# Editing a nanobody against a Viannia dehydratase

An aspartate offers its charged side chain from a strand of the target, a putative 3-hydroxyacyl-ACP dehydratase from Viannia. Around it lie strands rich in threonine and glutamine, and a short loop.

The target sequence is: MSTEIAPLTIRVGSQATKTVYISQENVTTFGNVIDDHNPIHSDPEAAQAAGFPTTICYGMYAGSLFSGLMAKEMPGPGTVYLSQNLRFTAPVFVGDDIQAIVEVREFRKDKGLVYLSNILQKTEPSTGKTIMCVDGSAVVMNKNLKFEGESEWSVK

The starting binder, a 123-residue nanobody, is: QLQLVESGGGLVQAGGSLRLSCTASGFSYRMGWFRQGPGKEREFVASIFLASGKAYYADSVKGRFTISRDNAKNTLYLQMNSLKSEDTAVYYCAAIVILRDESIFSRDAYQYWGKGTRVTVSS

In silico complex, binder last:
Amino acid sequence: MSTEIAPLTIRVGSQATKTVYISQENVTTFGNVIDDHNPIHSDPEAAQAAGFPTTICYGMYAGSLFSGLMAKEMPGPGTVYLSQNLRFTAPVFVGDDIQAIVEVREFRKDKGLVYLSNILQKTEPSTGKTIMCVDGSAVVMNKNLKFEGESEWSVK
Amino acid sequence: QLQLVESGGGLVQAGGSLRLSCTASGFSYRMGWFRQGPGKEREFVASIFLASGKAYYADSVKGRFTISRDNAKNTLYLQMNSLKSEDTAVYYCAAIVILRDESIFSRDAYQYWGKGTRVTVSS
Repeated sequence: MSTEIAPLTIRVGSQATKTVYISQENVTTFGNVIDDHNPIHSDPEAAQAAGFPTTICYGMYAGSLFSGLMAKEMPGPGTVYLSQNLRFTAPVFVGDDIQAIVEVREFRKDKGLVYLSNILQKTEPSTGKTIMCVDGSAVVMNKNLKFEGESEWSVK
Repeated sequence: QLQLVESGGGLVQAGGSLRLSCTASGFSYRMGWFRQGPGKEREFVASIFLASGKAYYADSVKGRFTISRDNAKNTLYLQMNSLKSEDTAVYYCAAIVILRDESIFSRDAYQYWGKGTRVTVSS
């Protein structure tokens, strides 16, 4: 009992957010970890030759940001990432300020399962308008949660 | 809920300087300053990304005003130099916690607002 983390209370609509600056250093570090050295992620000239204005963030790096957000904030410590869907709807570039958002859509109390929407977005500098970069979802498990309210479970 | 408290407003002579502060109860994606002059709508002044520190300014204040933040203190600043009578307004601190389909230059993009601090520039 004394070694357990206090349960987080969640409900449909529970949300957590994280703001991330996409640095070249972190993109390069991610590439080294996953052994992906495609030069569009490190060399501005290679990126320009591929049709991007500057070096581009790995799609998988952008998608990985939800893992840290979930583990730290909501559903919190003890979260086990079971599955995800990622749709990349706009590129993320080195130098971007991005916002990751996770939101509870459904839960299943008896199994500690949580289905979340996962959104990554940024501001277009010239217009000030929001650009969605990732439109995704995840199923995670956490056995140390308190659930409020009712939820369907439509996930297979 | 995010709470924002401005301070530092007052009376200042034209050509003078003033620094506004806004203490926030938490972090957000972006913070900024708006102002409302007599008989006018609330207008964008400046904003800053809290993670990177990149800043944007209305044309009317570019070169005279500097927005900055101190993330350790949860505090946003607006340094106003070379003040003009047309800078007289109530200045509002504002925050975007969740990005929406609204321009960040529009007040409609900002979810949380302070009560404002009055700046009067006399000749």

All structures and binding effects described here are inferred by computation, not observed in experiments. Residues are numbered sequentially along each chain, without an antibody numbering scheme.

In the starting model, binder Tyr29, Phe49, Ser52 and Lys54 surround that aspartate, target Asp97. The binder loop from Val97 to Phe105 runs past target Gln99, Gln121 and Thr127 to Thr130. Each variant edits the running best binder, initially the starting design.

1. What is your verdict on Tyr29→Leu: a help, a hindrance, or neither for binding? A large hindrance is predicted. Binder Tyr29 rests against target Thr19, Asp97, Ile98 and Gln99 and hydrogen-bonds to the Asp97 backbone. With leucine, the nanobody cannot be placed reliably, perhaps because both the ring and its hydroxyl are gone.

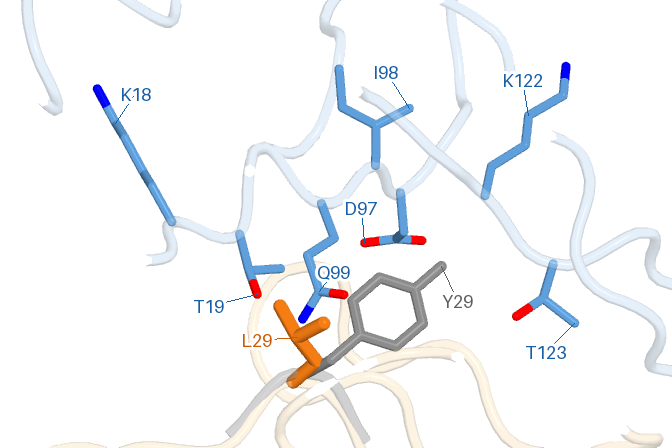
Tyr29→Leu is laid onto the earlier pose, with the old side chain gray, the new one orange, and target residues including Thr19, Asp97 and Gln99 blue. These views use one predicted model apiece and draw its polar contacts as dashes; the description keeps to bonds found in a majority of the models.

2. Could Leu99→Pro give the binder a tighter hold? No, the predicted hold is much looser. Binder Leu99 hydrogen-bonds through its backbone to target Gln99 and Gln121, and lies against Gln121, Lys122 and Thr130. Proline lacks a backbone NH and restricts the chain, which may explain why no convincing complex emerges.

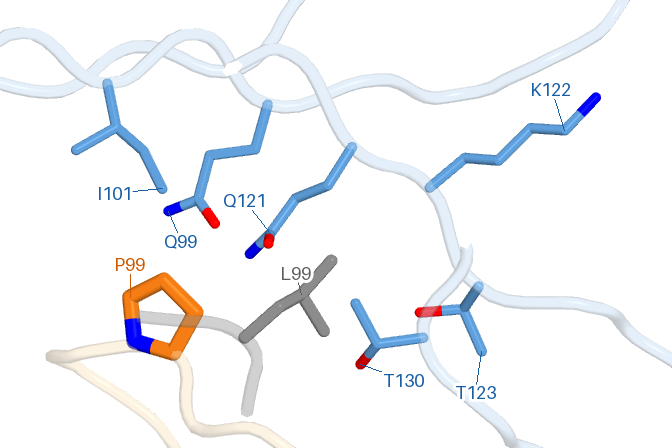
Leu99→Pro is shown with target Gln99, Gln121, Lys122 and Thr130.

3. Does Phe49→Lys make this a better binder? No, it is modelled as a far worse one. Binder Phe49 leans on target Asp97 and Thr123, whereas the lysine variant finds no dependable position. A positive charge near the aspartate is apparently not enough, possibly because lysine is costly to bury here.

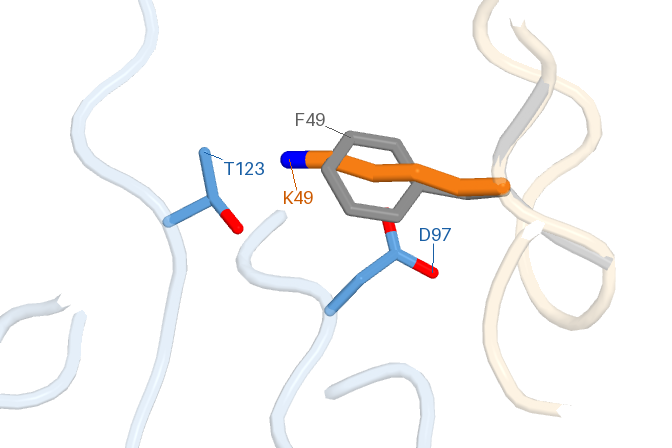
Phe49→Lys is overlaid on the earlier pose beside target Asp97 and Thr123.

4. If a variant with Leu99→Ser and Phe105→Tyr were built, would it beat the running best? Probably not; it is predicted to fall far short. Serine removes the bulk that meets target Gln121, Lys122 and Thr130, while tyrosine adds a hydroxyl to the ring beside target Thr127 and Gly128. The resulting placement is uncertain, and neither edit can be blamed alone.

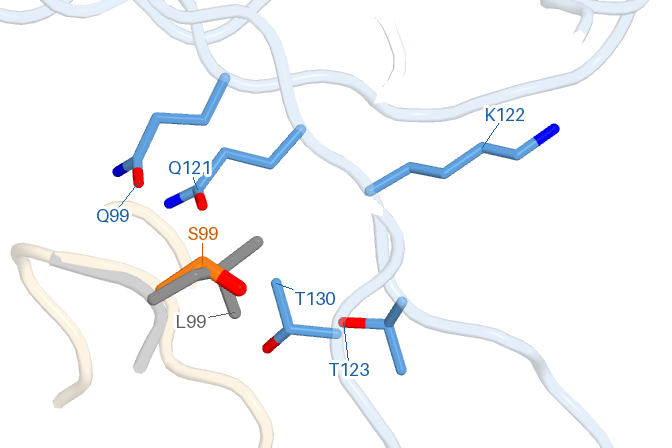
Leu99→Ser is overlaid on the earlier pose near target Gln99, Gln121 and Thr130.

5. If Ser52→Lys were the only difference from the running best, would binding remain the same? No, it is expected to drop sharply. Binder Ser52 sits against target Tyr21 and hydrogen-bonds to Asp97 through both backbone and side chain. The variant has no trustworthy pose, suggesting that a long lysine cannot reproduce this close fit.

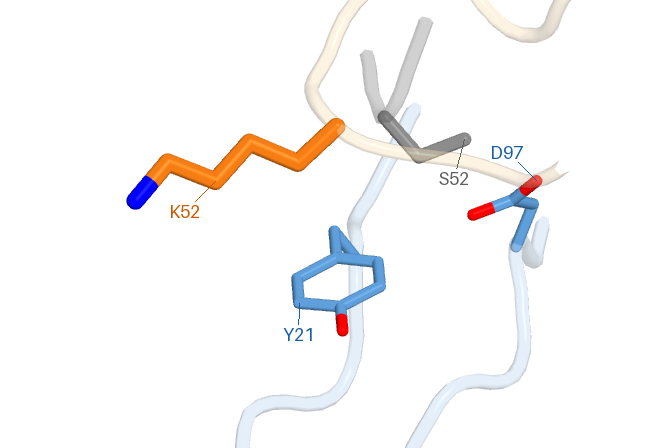
Ser52→Lys is shown with target Tyr21 and Asp97.

6. Is Leu50→Gln a help, a hindrance, or neither? It is a predicted help, and it is carried forward. Neither side chain touches the target steadily. Elsewhere, binder Phe27 now meets target Thr19, and binder Tyr29 gains a hydrogen bond to target Thr123. The benefit seems indirect, and the contacts do not show how it arises.

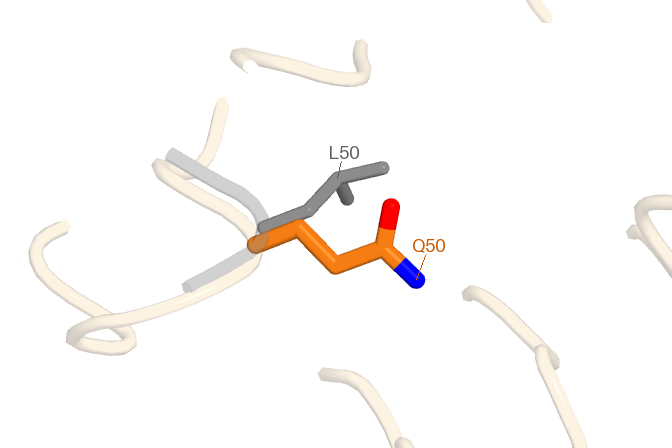
Leu50→Gln is shown with no target residue near enough to draw.

7. Could Phe49→Tyr with Ser52→Phe tighten the hold? No, the computed hold is far looser. Phenylalanine removes the serine hydroxyl that bonds to target Asp97, and tyrosine enlarges a ring touching the same aspartate. No reliable arrangement results. Crowding is a plausible cause, though the edits are not tested separately.

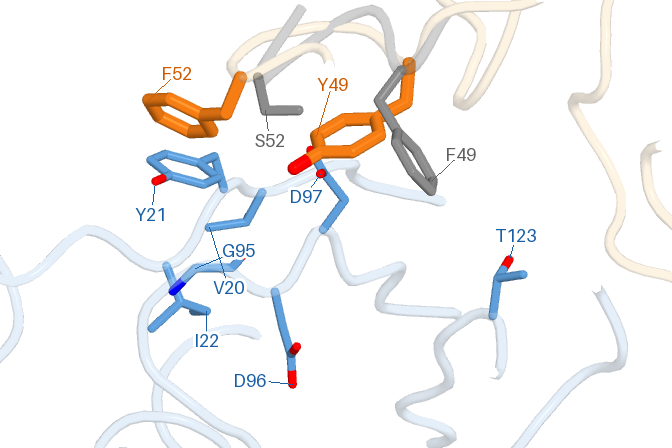
Phe49→Tyr and Ser52→Phe are overlaid on the earlier pose near target Tyr21, Asp97 and Thr123.

8. Do Arg30→Leu and Leu99→Thr make this a better binder? Yes, they are predicted to, and both join Gln50 in the running best. Binder position 30 has no steady target contact before or after. Binder Thr99 keeps the backbone bonds to target Gln99 and Gln121 and adds side-chain hydrogen bonds to both, giving up leucine's packing against Gln121 and Lys122. Binder Phe49 also gains contact with target Thr123, and binder Tyr56 with target Pro125. A small hydroxyl plausibly suits the glutamine amides, but the credit belongs to the pair.

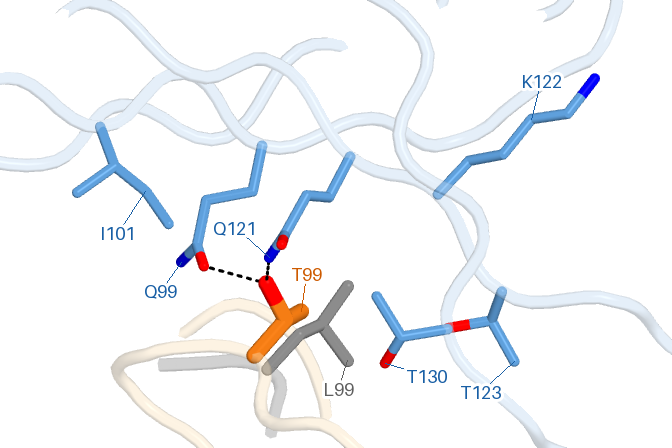
Leu99→Thr is shown with target Gln99, Gln121 and Lys122.

9. Would a variant with Phe49→Gly and Thr99→Leu beat the running best? Probably not; they are predicted to be about even, so neither edit is kept. Glycine only grazes target Asp97. Leucine trades threonine's side-chain bonds for wider packing on target Gln121, Lys122 and Thr130. Binder Tyr29 loses its bond to the target Asp97 backbone, while binder Lys54 reaches target Pro125. Gains and losses may cancel, and the ring at binder position 49 appears dispensable in this combination.

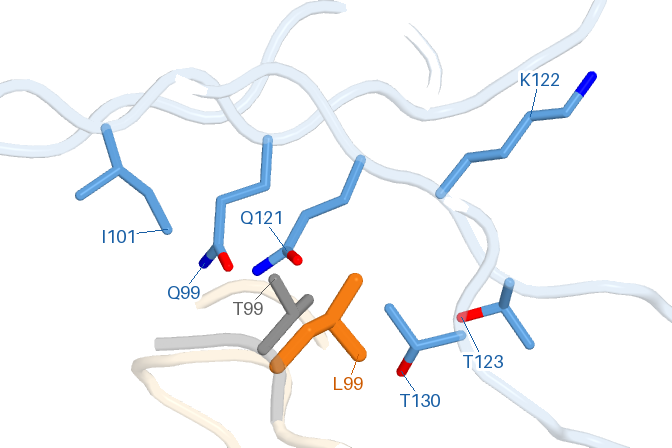
Thr99→Leu is shown with target Gln99, Gln121, Lys122 and Thr130.

10. With Thr99→Tyr as the only difference, would binding remain the same? No, modelled binding falls greatly. Tyrosine keeps the backbone bonds and reaches target Thr123, Gly128 and Thr130, but threonine's side-chain bonds to the glutamines vanish. Binder Arg100, Ser103 and Ile104 lose contacts with target Thr130, Thr127 and Thr123, respectively. The large ring seems to make its contacts at the expense of its own loop.

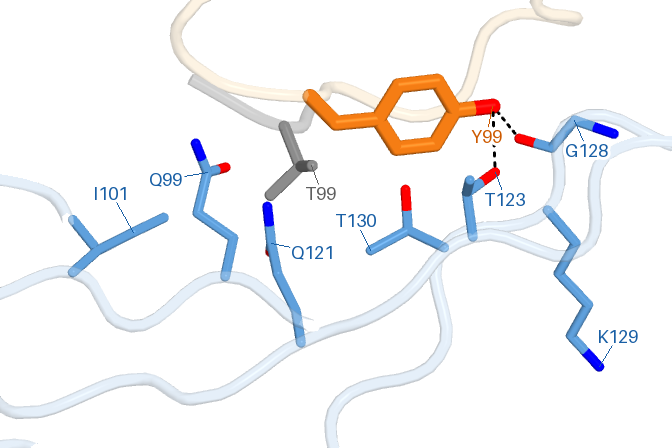
Thr99→Tyr is shown with target Gln99, Gln121, Thr123, Gly128 and Thr130.

11. How would you judge Tyr29→His with Ser103→Asn: a help, a hindrance, or neither? The prediction is a severe hindrance. Histidine keeps similar packing and bonds to target Thr19, but loses tyrosine's hydrogen bonds to target Asp97 and Thr123. Asparagine touches target Thr127 without serine's bond to its backbone. Binder Thr99 also loses side-chain contact with target Gln99. Either edit could be responsible.

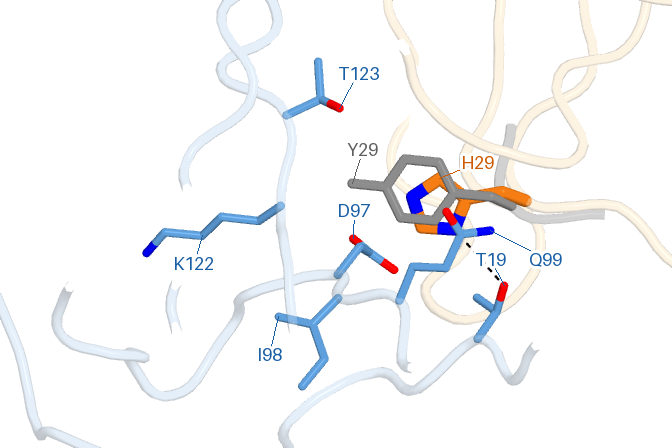
Tyr29→His is shown with target Thr19, Asp97 and Thr123.

12. Could Tyr29→Phe with Phe105→Met give a tighter hold? No, a much looser one is expected. Binder Phe29 still fits against the target strands but cannot hydrogen-bond to target Asp97 or Thr123. Methionine loses the contact with target Thr127 and Gly128, and binder Thr99 loses some bonds to the target glutamines. The missing tyrosine hydroxyl is a likely contributor, although this variant does not isolate it.

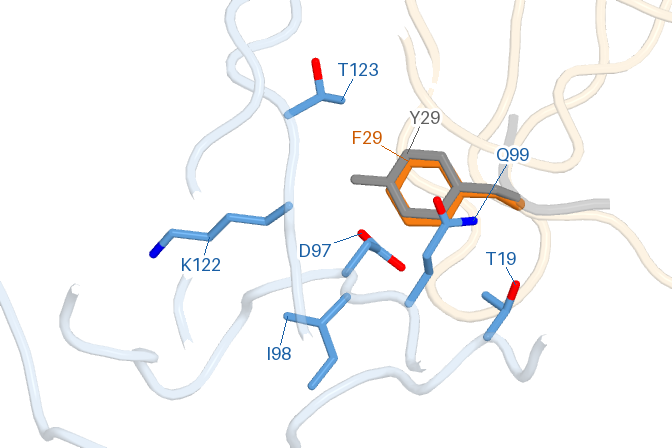
Tyr29→Phe is shown with target Asp97, Ile98, Gln99 and Thr123.

13. Do Tyr29→Leu and Ser103→Thr improve the binder? No, it is computed to be far worse, with no credible pose. Leucine cannot supply tyrosine's bonds to target Asp97 and Thr123, while threonine retains a hydroxyl where serine bonds to target Thr127. Since Tyr29→Leu alone does similar damage in variant 1, it is the likelier cause.

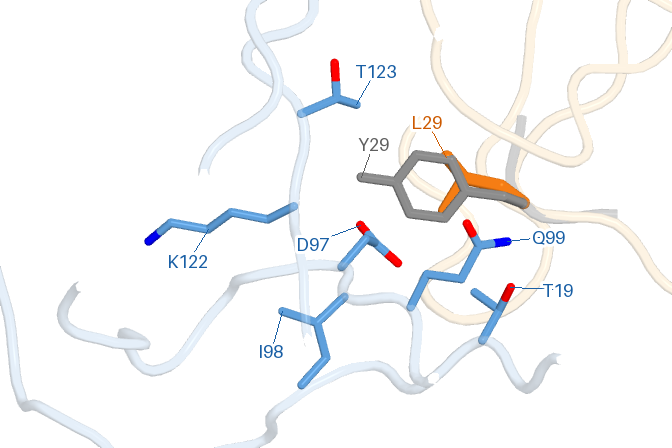
Tyr29→Leu is shown with target Thr19, Asp97, Gln99 and Thr123.

14. If the Glu102→Asp variant were built, would it outdo the running best? Probably not; predicted binding is about level, and the edit is dropped. Glutamate only brushes target Gly128, Lys129 and Thr130, and aspartate brushes just Gly128. Shortening a peripheral side chain while keeping its charge presumably disturbs little.

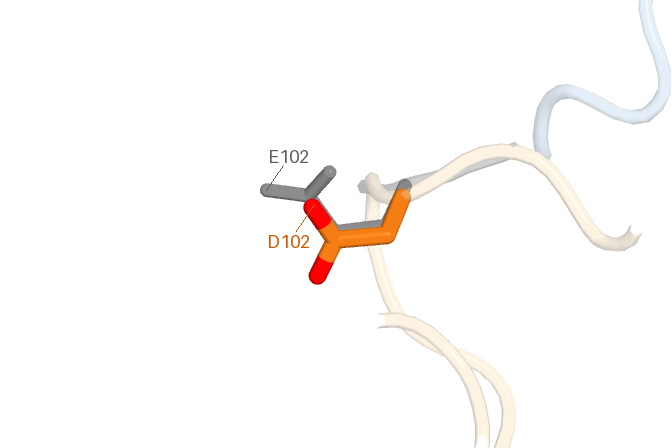
Glu102→Asp is shown with no target residue within drawing distance.

15. If only Arg100→Thr differed, would binding remain the same? Yes, it is expected to stay about the same, and the running best stands. Both residues bond to target Thr130 through their backbone, which probably explains why the side chain matters little. Binder Thr99 loses its backbone bond to target Gln121 without evident cost.

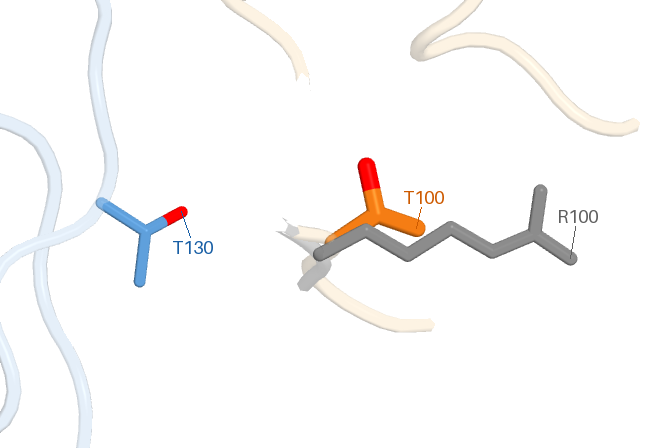
Arg100→Thr is shown with target Thr130.

16. Are Ser28→Glu and Phe49→Trp together a help, a hindrance, or neither? They are a major hindrance in the prediction. Glutamate loses serine's faint contact with target Thr19, while tryptophan still meets target Asp97 and Thr123. Although some contacts form elsewhere, binder Phe27 leaves target Thr19, binder Tyr29 loses its bond to the target Thr123 backbone, and binder Thr99 its side-chain bond to target Gln99. Either the added bulk or the new charge could be unsettling these neighbors.

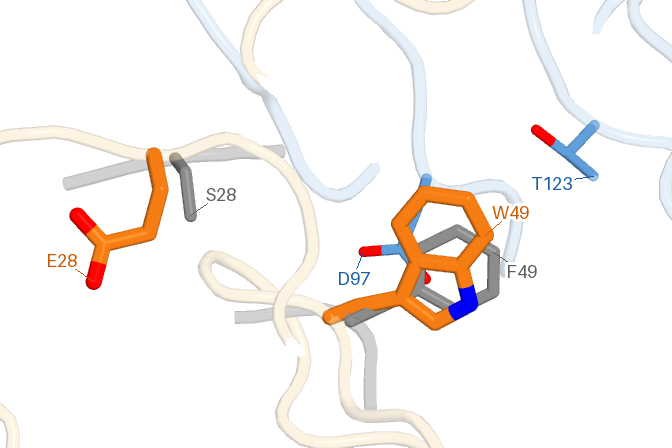
Ser28→Glu and Phe49→Trp are shown with target Asp97 and Thr123.

17. Could Ile104→Asn with Phe105→Ser tighten the hold? No, the modelled hold stays similar, and the edits are not kept. Binder Ile104 touches target Thr123 and pairs backbones with Gly128, and binder Phe105 covers target Thr127 and Gly128. Neither polar replacement makes steady contact. The nanobody shifts, however, and its Tyr29 and Leu30 settle against target Thr123, which may compensate.

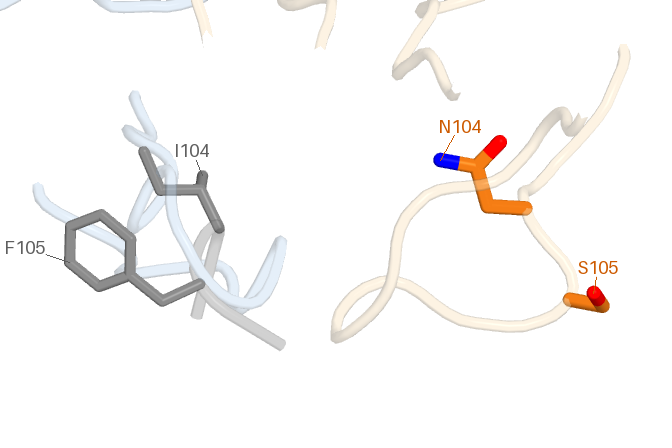
Ile104→Asn and Phe105→Ser are shown with the old binder laid onto the new pose and no target residue close enough to draw.

18. Do Val97→Gly and Thr99→Ser make a better binder? No, it is predicted to be little different, leaving the running best in place. Glycine preserves valine's backbone bond to target Gln99. Serine keeps the backbone bonds to target Gln99 and Gln121 but loses threonine's side-chain contacts. This suggests that the backbone does much of the work along this stretch.

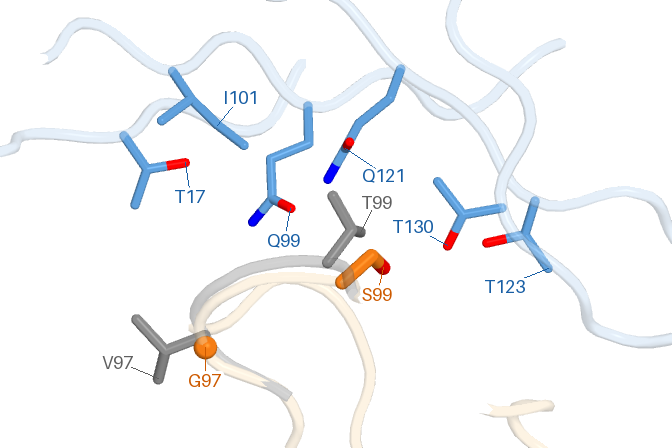
Val97→Gly and Thr99→Ser are shown with target Thr17, Gln99 and Gln121.

The best design overall is variant 8, carrying Arg30→Leu, Leu50→Gln and Leu99→Thr. It is predicted to bind far better than the starting design, with moderate confidence in the modelled interface.

Its sequence is: QLQLVESGGGLVQAGGSLRLSCTASGFSYLMGWFRQGPGKEREFVASIFQASGKAYYADSVKGRFTISRDNAKNTLYLQMNSLKSEDTAVYYCAAIVITRDESIFSRDAYQYWGKGTRVTVSS

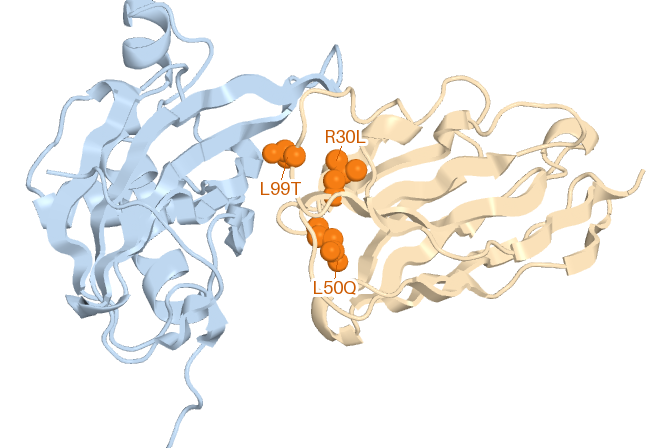
The whole final complex shows the target in pale blue and the binder in pale orange, with side chains that differ from the start as orange spheres.

Against this target, the predictions favor close hydrogen bonding around target Asp97. Binder position 29 is best served by tyrosine, whose ring lies on the strands while it bonds to target Asp97 and Thr123; every variant replacing it fares far worse. Binder position 52 favors a small serine, and binder Lys54 supplies a salt bridge to the aspartate, though no edit tests it. Phenylalanine suits binder position 49, where glycine is tolerated in one combination and variants with lysine, tyrosine or tryptophan fare poorly, the last two alongside other edits.

Along target Gln99, Gln121 and Thr130, the predictions favor backbone hydrogen bonds from binder positions 97, 99 and 100. Position 99 takes a modest side chain: threonine in the best design, or leucine or serine in some combinations. Binder positions 100 and 102 accept the substitutions tried, as do 104 and 105 when the pose shifts. Residues outside the interface also deserve attention, since both improvements include an edit there. The predictions weigh most clearly against losing binder Tyr29, placing lysine at binder positions 49 or 52 merely because an aspartate is near, and putting proline or a large ring at binder position 99.